# Reviewing a nanobody interface on Gamma-glutamylcyclotransferase

The nanobody covers a surface of two characters. On one side, a helix offers small and oily side chains. On the other, strands and a second helix form a patch of tyrosines and isoleucines, edged by a loop that carries an acidic residue. The target is Gamma-glutamylcyclotransferase from Alphaproteobacteria, possibly a single domain of it. Structures and outcomes here are all computed from a structural model; they are likely, but nobody has verified them by experiment.

Target sequence: MTSDVDPERVILLFSYGTLQDPAVQLACFGRLLTGEPDTVAGYRRGTITIVEAGAPDPATYPILDASDDANDRVAGVVLTLDQAGLARADDYEGPEYRRVRVRTQSGRDAWVYIRA

Starting nanobody sequence: QVQLQESGGGLVQPGGSLRLSCAASGDISRFLGMGWYRQSPGKQRELVATIDSDGETLHVYSVKGRFTISRENAKNAWYLQMNSLKPEDTGVYYCHAFRGPFGRSWGQGTQVTVSS

Predicted starting complex, target first:
């Protein structure tokens, strides 16, 4: 019987938004996460407008788009997760985002949430 | 958008106590997390304490054992009990809540002054 699951597998997530907030980390993961500053090239910070139920006006939030300019940079933090943590991050970010793999400027292979 | 209003700030001598309240204009059972931040003169706003939807709490090291966050869903409110106050606790205290990467709310702040 071979194991299909590696519970010790390290997952890296590049966060440019609210997953960096300790309050969000507690709510999503039940613990604080280790984080390291980093950057990602080839993406640019855009905006998304959200109409919240019960709110009088739409709100605007940051979101990444892929960029044709390889020199575009986005600053953020690489967070260390496990597989369960990645699933919880998916639930938190929701359908406006999708995650893709990137190589950070420091050489880390990480996930990032971008415009869906 | 849910509106948040702090109360309970004031002037107190070192070693004294205050209880801050945050009243929300809507149903707080829908927030993933809620908490308290403070801003001392000349410094950045910092997390003080947070409580999530499961009742798990985090208190920053400088207030651990002295401050206690709690919530009352039926009253759409959460609280910060502040005991053994020190001059370094002086600042403007803000309540904060969130439902995901969107829908974040801040109060206007309440002044806490700890002075001999």
């Amino acid at each position: 019987m071979t194991s299909d699951v590696d519970p010790e597998r390290v997952i890296l997530l590049f966060s440019y938004g609210t997953l960096q907030d300790p309050a969000v980390q507690l709510a999503c993961f039940g613990r604080l996460l280790t984080g390291e500053p980093d950057t990602v090239a080839g993406y640019r910070r855009g905006t998304i407008t959200i109409v919240e139920a019960g709110a009088p006006d739409p709100a605007t939030y940051p979101i990444l788009d892929a960029s044709d300019d390889a020199n575009d940079r986005v600053a953020g933090v690489v967070l260390t997760l496990d597989q369960a943590g990645l699933a919880r991050a998916d639930d938190y970010e929701g359908p406006e985002y999708r995650r893709v793999r990137v190589r950070t400027q420091s050489g880390r292979d990480a996930w990032v949430y971008i415009r869906a | 958008q849910v509106q948040l209003q702090e109360s309970g700030g004031g002037l107190v001598q070192p070693g004294g106590s205050l209880r801050l309240s945050c009243a929300a204009s809507g149903d707080i059972s829908r927030f993933l997390g809620m908490g308290w931040y403070r801003q001392s003169p000349g410094k950045q706003r910092e997390l003080v304490a947070t409580i999530d939807s499961d009742g798990e709490t985090l208190h920053v090291y400088s207030v651990k054992g002295r401050f206690t966050i709690s919530r009352e869903n039926a009253k759409n409110a959460w609280y910060l009990q502040m005991n053994s106050l020190k001059p370094e606790d002086t600042g403007v205290y803000y309540c904060h809540a969130f439902r995901g990467p969107f829908g974040r709310s801040w109060g206007q702040g309440t002044q806490v002054t700890v002075s001999s």

Residues are numbered sequentially along each chain, not by an antibody scheme.

The target's first helix contributes Thr18, Pro22, Ala23, Val24, Leu26 and Ala27. The aromatic patch holds Ile48, Ile50, Tyr61, Tyr92 and Tyr97, with Glu93 and Glu96 beside it, and the loop runs from Val51 to Ala55. In the starting design, CDR2 lies over the first helix through Thr50, Asp52 and Leu58. CDR3 does most of the remaining work: Phe98 reaches the helix, Pro101 and Phe102 cover the aromatic patch, and Arg99 and Arg104 form salt bridges with the target's Glu52 and Asp21. This design is the first reference.

## Thr50 to Trp with Gly100 to Ala

Entry for Thr50 to Trp plus Gly100 to Ala: relative to the reference, binding is predicted to deteriorate greatly. In the reference, Thr50 in CDR2 rests against the target's Ala23 and Leu26, while the backbone of Gly100 in CDR3 hydrogen-bonds to Tyr92. The model finds no reliable placement for the mutant, so there are no new contacts to compare. Trp is much bulkier than Thr and may crowd the helix, but the pair cannot be separated. The reference stands.

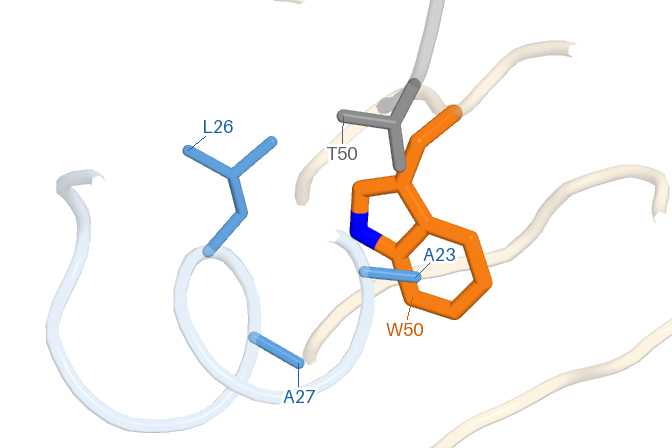
Thr50 to Trp near the target's Ala23, Leu26 and Ala27, with the old side chain in gray, the new one in orange and target residues in blue. Here and below, any dashes link polar atoms that lie close in one sampled model; some don't hold up in repeat predictions, and the text doesn't count them.

## Thr50 to Met

The short version for Thr50 to Met: likely worse binding. This substitution tests the same CDR2 position alone. Thr50 again gives up its packing against Ala23 and Leu26, and the mutant has no dependable modelled position. A plausible reason is size, since Met is longer than Thr. The reference is unchanged.

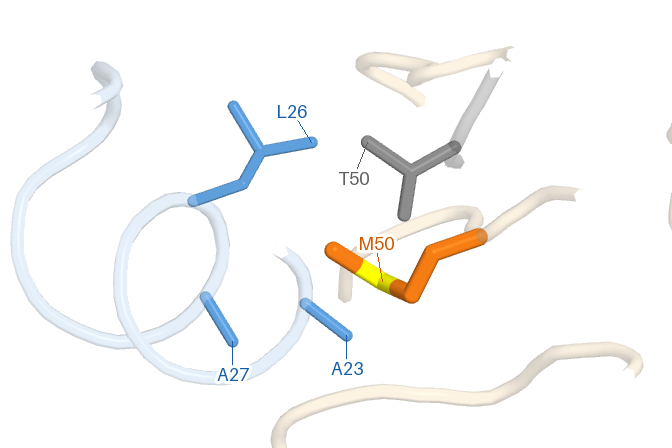
Thr50 to Met beside the target's Ala23, Leu26 and Ala27.

## Phe102 to Met

Phe102 to Met is predicted to be unfavorable for binding. Phe102, in CDR3, lies on the target's Ile48, Ile50, Tyr61, Glu96 and Tyr97. Met remains hydrophobic but has no ring, which may matter on a patch rich in tyrosine. The model cannot place this mutant with confidence, and the reference stays.

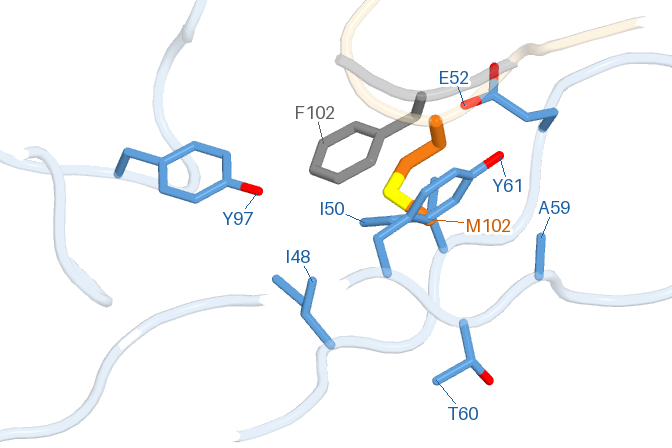
Phe102 to Met, laid onto the earlier design's pose, near the target's Ile48, Ile50, Tyr61 and Tyr97.

## Asp52 to Phe with Phe102 to Trp

Entry for Asp52 to Phe plus Phe102 to Trp: relative to the reference, binding is expected to deteriorate greatly. Asp52 in CDR2 touches the target's Ala27, and Phe102 covers the aromatic patch. Trp keeps an aromatic group at 102, so loss of aromaticity there cannot be the explanation; added bulk at either site may be. With no trustworthy pose and two changes at once, neither can be blamed. The reference is kept.

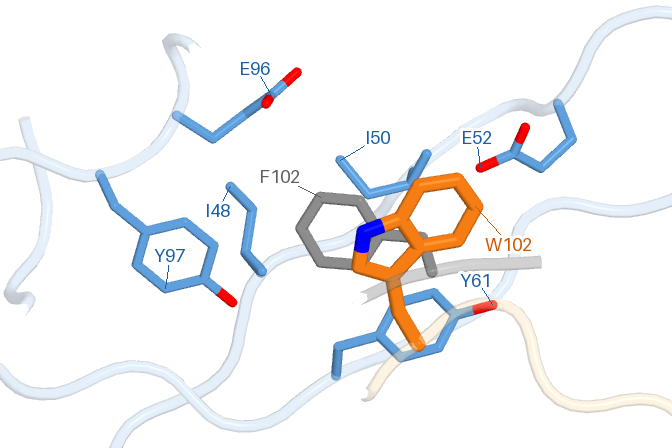
Phe102 to Trp, laid onto the earlier design's pose, near the target's Ile48, Ile50, Tyr61, Glu96 and Tyr97.

## Leu32 to Thr

The short version for the binder's Leu32 to Thr: likely worse binding. This CDR1 residue packs against the target's Tyr92. Thr is smaller and more polar, so it probably offers that ring a poorer partner. The mutant's position is too uncertain to show what replaces the contact. The reference does not change.

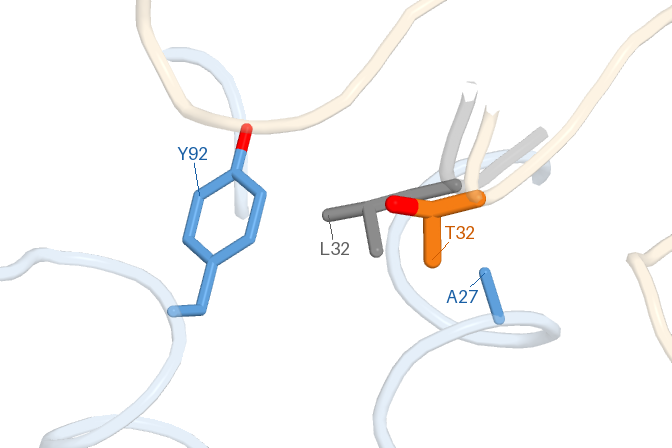
Leu32 to Thr on the binder, facing the target's Ala27 and Tyr92.

## Arg104 to Thr

Arg104 to Thr is predicted to be strongly unfavorable for binding. Arg104, in CDR3, packs on the target's Thr18 and forms a salt bridge with Asp21. Thr carries no charge and cannot make that bridge, which is the likeliest reason for the loss. No convincing pose emerges for the mutant, and the reference remains in place.

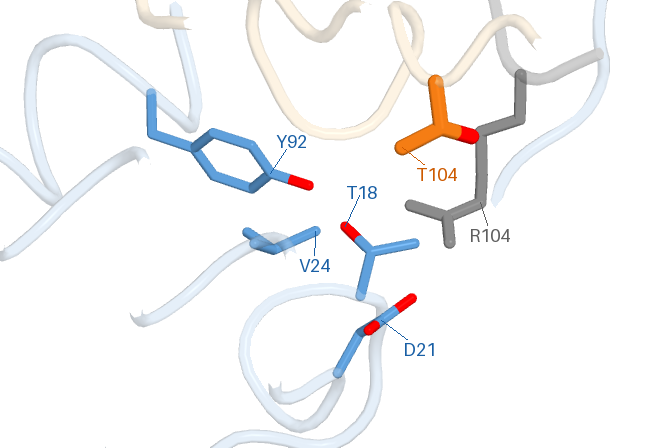
Arg104 to Thr near the target's Thr18, Asp21, Val24 and Tyr92.

## Phe102 to Arg

Entry for Phe102 to Arg: relative to the reference, binding is predicted to deteriorate greatly. The substitution swaps an aromatic ring for a long, charged chain over Ile48, Ile50, Tyr61 and Tyr97. Glu96 is nearby, yet any attraction to it does not appear to compensate for putting charge on a mostly hydrophobic patch. The modelled placement is unreliable. The reference holds.

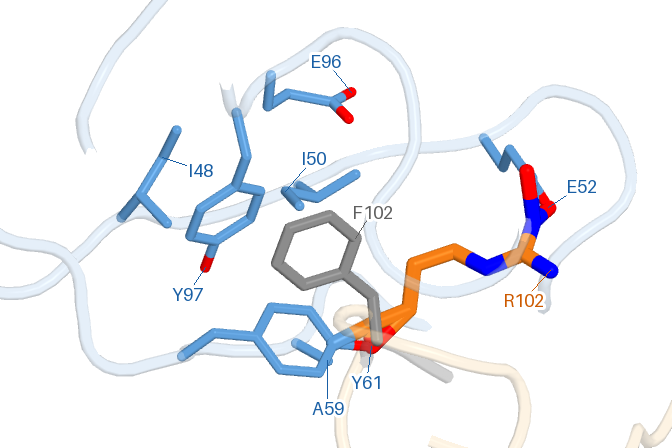
Phe102 to Arg near the target's Ile48, Ile50, Tyr61, Glu96 and Tyr97.

## Leu58 to Ile

The short version for Leu58 to Ile: likely no change. Leu58, in CDR2, packs on the target's Leu32. Ile58 keeps that contact and adds Leu26. The two side chains are similar in size and equally hydrophobic, which fits the even result. With nothing gained in the prediction, the reference keeps Leu58.

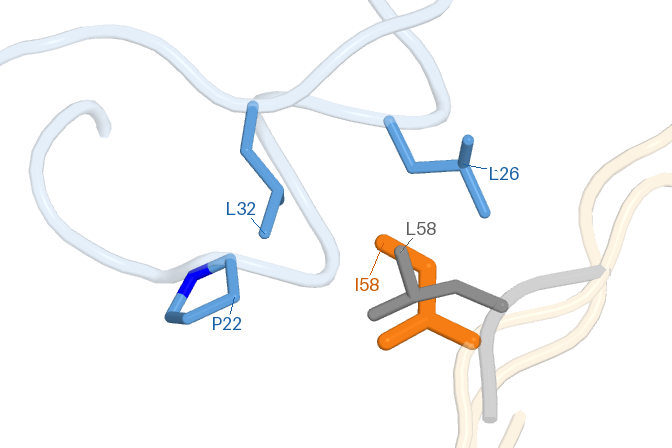
Leu58 to Ile near the target's Pro22, Leu26 and Leu32.

## Gly103 to Phe

Gly103 to Phe is predicted to be favorable for binding. In the reference, the backbone of Gly103 in CDR3 hydrogen-bonds to the target's Tyr61. Phe103 makes no steady contact with the target; instead the backbone of neighboring Phe102 takes up a bond to Tyr61, while that of Gly100 loses its bond to Tyr92. These contacts do not explain the gain. The mutant becomes the reference, carrying Phe103 forward.

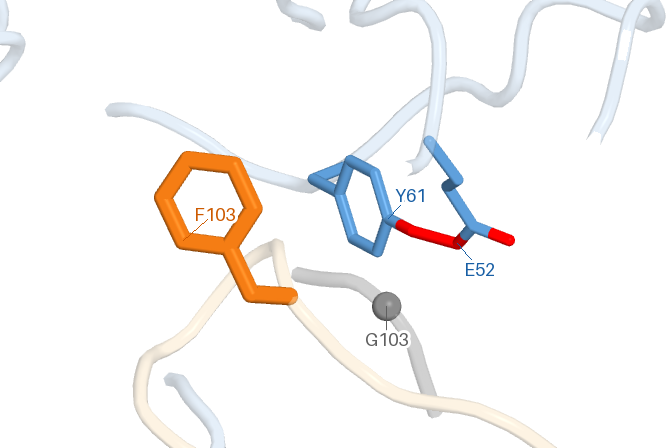
Gly103 to Phe near the target's Glu52 and Tyr61.

## Asp52 to Asn with Pro101 to Phe

Entry for Asp52 to Asn plus Pro101 to Phe: relative to the reference, binding is predicted to improve greatly. Asp52 only packed on Ala27, whereas the side chain of Asn52 hydrogen-bonds to the backbone of the target's Leu26 and packs on that residue. Pro101 sat on Tyr92, Glu93 and Tyr97; Phe101 keeps all three, adds Ile48 and Tyr61, and shares a backbone-to-backbone hydrogen bond with Tyr92.

Around them, Phe98 gains Tyr92, and Arg104 gains packing on Glu52 and a backbone bond with Ala53. Tyr37 loses its bond to Asp21, and Phe102 loses its contacts with Tyr61. The larger aromatic surface at 101 probably helps, but the pair does not reveal each substitution's share. Both are carried into the new reference.

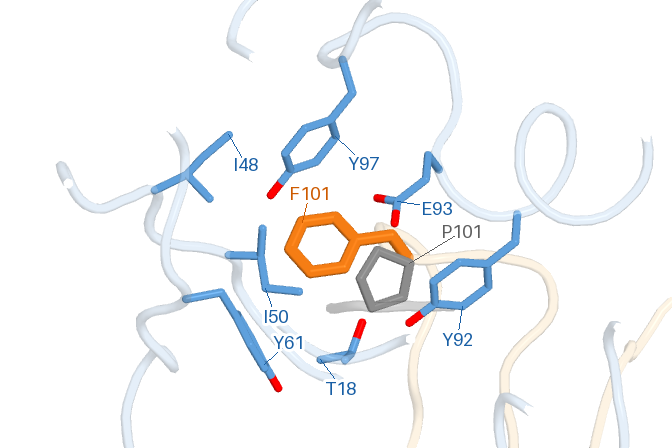
Pro101 to Phe near the target's Ile48, Ile50, Tyr61, Tyr92, Glu93 and Tyr97.

## Phe102 to Ala

The short version for Phe102 to Ala: likely better binding. Phe102 still packed on Ile48, Ile50, Glu96 and Tyr97. Ala102 has only slight contact with Ile50, Val51 and Glu96, while Arg104 gains packing on Tyr61. One inference is that Phe101 now covers much of the same patch, making a second large ring there dispensable. Ala102 joins the reference.

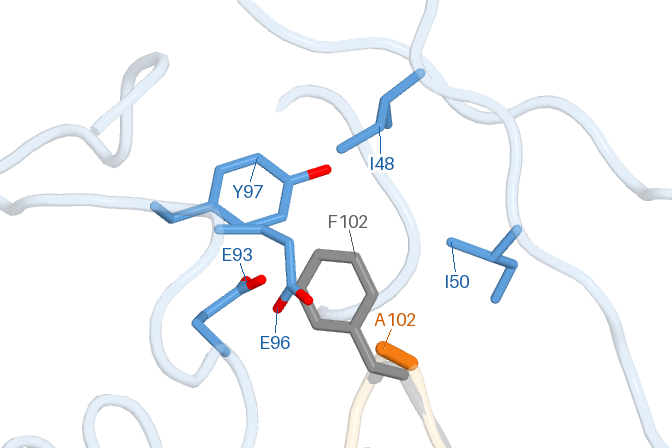
Phe102 to Ala near the target's Ile48, Ile50, Glu93, Glu96 and Tyr97.

## Arg104 to Trp

Arg104 to Trp is predicted to be strongly unfavorable for binding. In the current reference, Arg104 packs on Glu52 and Tyr61, hydrogen-bonds to Tyr92, and shares a backbone bond with Ala53. Trp104 keeps the Tyr92 bond but otherwise moves to Thr18 and Val24. Trp106 loses both its hydrogen bonds, to Glu52 and Ala53, and Phe101 loses Ile48. New contacts from Tyr37, Leu47 and Asn52 do not make up for this. Losing the positive charge beside Glu52 is a likely contributor. Arg104 stays in the reference.

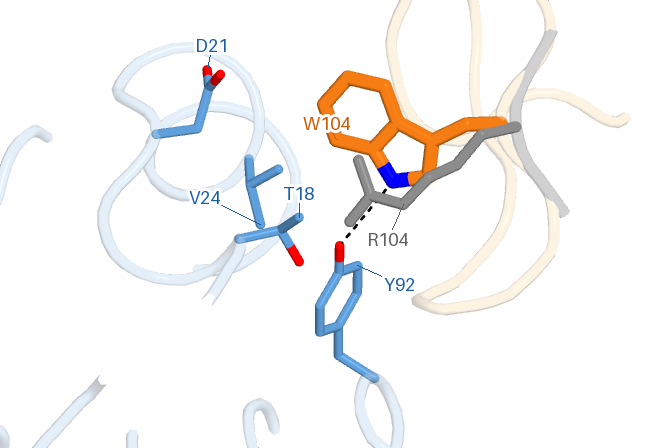
Arg104 to Trp, with the old binder laid onto the new pose, near the target's Thr18, Asp21, Val24 and Tyr92.

## Ile51 to Val

Entry for Ile51 to Val: relative to the reference, binding is predicted to persist unchanged. Ile51, in CDR2, only grazes the target's Leu26, and so does Val51. Phe101 and Ala102 pick up packing on Ile50, without a predicted benefit. A small trim to a hydrophobic side chain at the margin would be expected to matter little. The reference keeps Ile51.

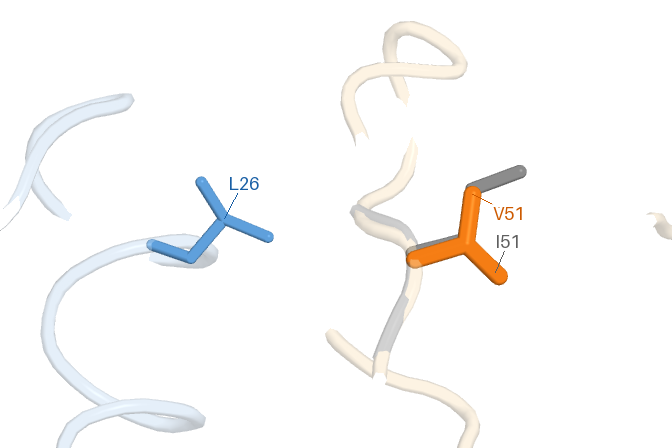
Ile51 to Val near the target's Leu26.

## Ser105 to Arg

The short version for Ser105 to Arg: likely much worse binding. Ser105, in CDR3, lightly touches the target's Ala53. Arg105 packs on it more fully, but Gln1 loses its own packing there and Arg104 loses its backbone bond to the same residue. Asn52 and Trp106 gain some packing that does not compensate. The large side chain may crowd this spot. The reference retains Ser105.

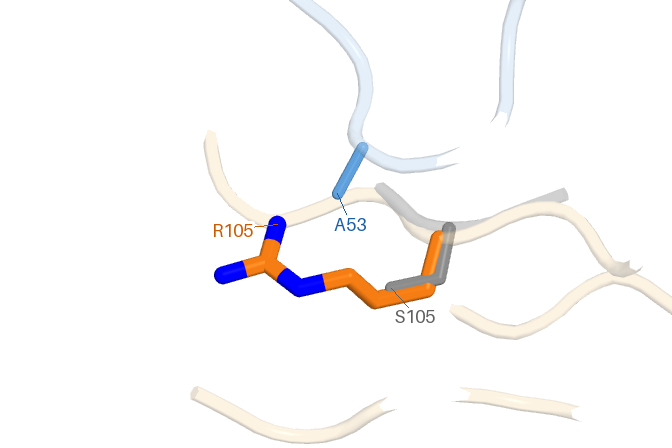
Ser105 to Arg near the target's Ala53.

## Asn52 to Phe

Asn52 to Phe is predicted to be strongly unfavorable for binding. Asn52 holds the backbone of Leu26 through its side chain. Phe has no polar group to do this and is larger, either of which could account for the drop. The model offers no firm placement for the mutant. Asn52 is retained.

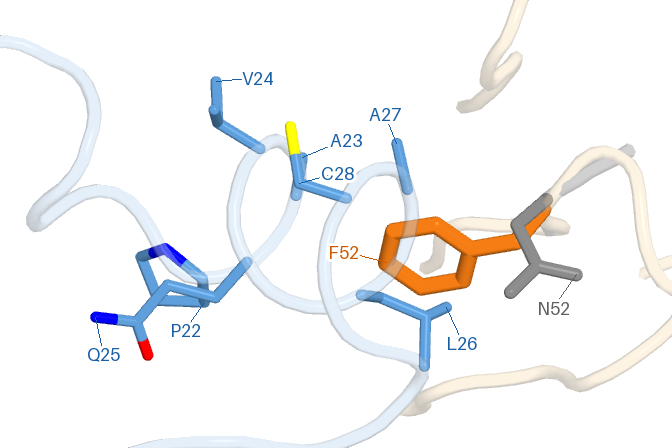
Asn52 to Phe, laid onto the earlier design's pose, near the target's Ala23, Leu26 and Ala27.

## Met34 to Ser

Entry for Met34 to Ser: relative to the reference, binding is predicted to persist unchanged. This CDR1 residue has no steady contact with the target before or after, which fits the result even though Ser is smaller and more polar. Phe101 gains packing on Ile50, with no predicted payoff. Met34 remains in the reference.

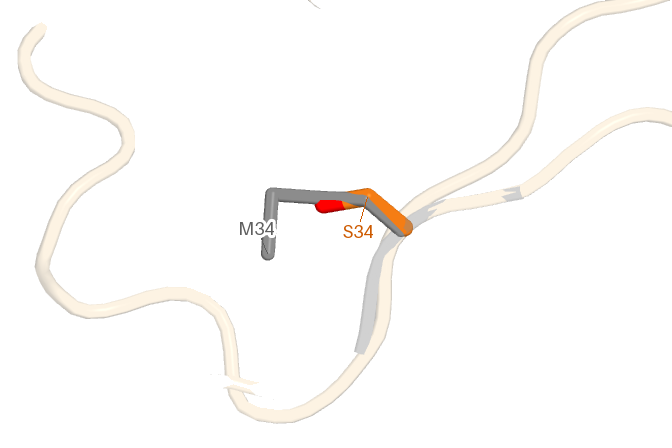
Met34 to Ser, with no target residue close enough to be drawn.

## Asn52 to Gln

The short version for Asn52 to Gln: likely much worse binding. Gln carries the same amide as Asn on a longer side chain, so polarity alone does not secure this position; length probably matters too. The hydrogen bond to Leu26's backbone cannot be confirmed in the mutant, whose pose is uncertain. The reference stays with Asn52.

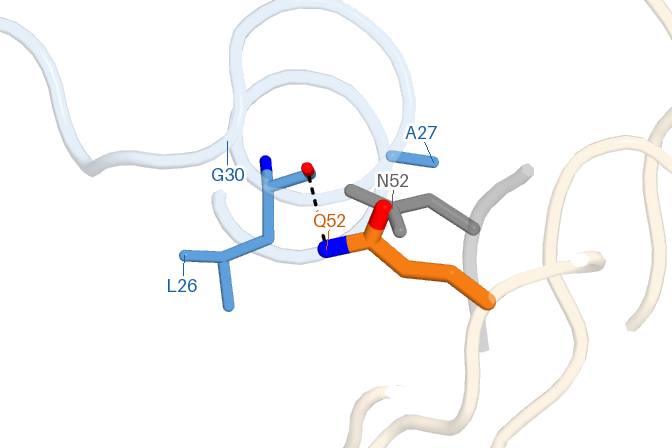
Asn52 to Gln near the target's Leu26, Ala27 and Gly30.

## Glu56 to Leu

Glu56 to Leu is predicted to be neutral for binding. Glu56, in CDR2, lightly touches Leu26 and Gly30; Leu56 packs on Gly30. Phe101 and Ala102 also gain packing on Ile50. The original charge has no listed charged partner on the target, so its removal may cost little. Glu56 is kept.

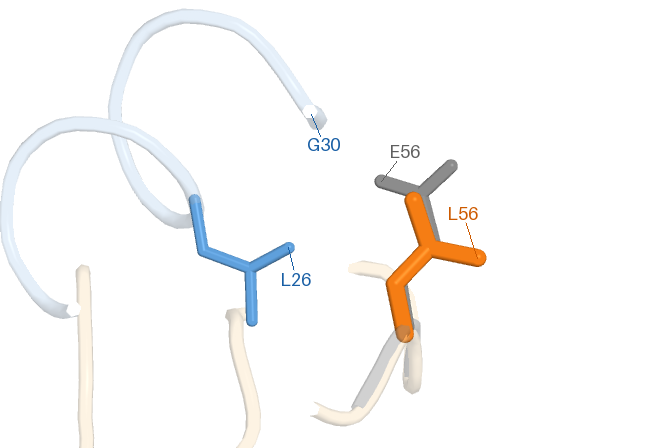
Glu56 to Leu near the target's Leu26 and Gly30.

## Asn52 to Met with Arg104 to Tyr

Entry for Asn52 to Met plus Arg104 to Tyr: relative to the reference, binding is predicted to deteriorate greatly. Met cannot supply Asn52's amide, and Tyr lacks the positive charge that Arg104 places near Glu52. Either loss could matter, but the two arrive together and the mutant has no dependable pose. The reference is unchanged.

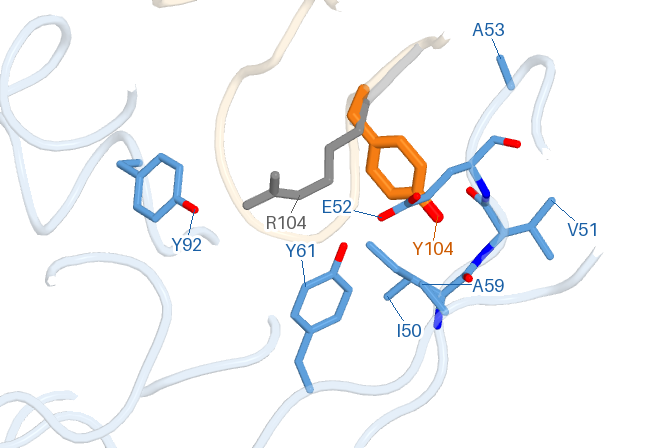
Arg104 to Tyr, laid onto the earlier design's pose, near the target's Glu52, Ala53, Tyr61 and Tyr92.

## The best design and what this target wants

The best predicted design carries Asn52, Phe101, Ala102 and Phe103, and its computed binding is far better than that of the start.

Best nanobody sequence: QVQLQESGGGLVQPGGSLRLSCAASGDISRFLGMGWYRQSPGKQRELVATINSDGETLHVYSVKGRFTISRENAKNAWYLQMNSLKPEDTGVYYCHAFRGFAFRSWGQGTQVTVSS

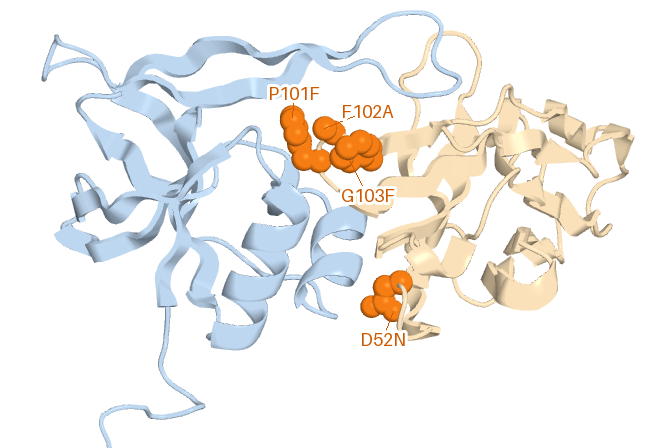
The whole complex, with the target in pale blue, the binder in pale orange and the side chains that differ from the start as orange spheres.

Over the target's first helix, the predictions favor a compact residue at 50, where Met does worse and Trp fails in a pair. At 52 they favor Asn, short and able to hydrogen-bond to Leu26's backbone. Phe and Gln each fail there alone, and Met fails in a pair. Leu58 and Phe98 supply hydrophobic cover, and Ile serves as well as Leu at 58.

Over the aromatic patch, Phe101 is the broadest contact, although its gain arrived with Asn52. The preference at 102 depends on context: Met and Arg do worse than Phe while Pro101 is present, yet Ala does better than Phe once Phe101 is there. Phe103 is favored for reasons the contacts leave open.

At the loop, Arg104 is worth keeping: Thr and Trp are each predicted to be much worse, and Tyr fails in a pair. Its neighbor should stay small, since Arg at 105 is predicted to disturb the contacts around Ala53. Trp106 adds hydrogen bonds to Glu52 and Ala53.

The binder's Leu32 is preferred to Thr, though only the starting design tests this. Positions 34, 51 and 56 tolerate the substitutions tried, so they offer room for change but little predicted gain. The main things to avoid are bulk at 50 and 105, a longer or non-amide side chain at 52, and loss of the positive charge at 104.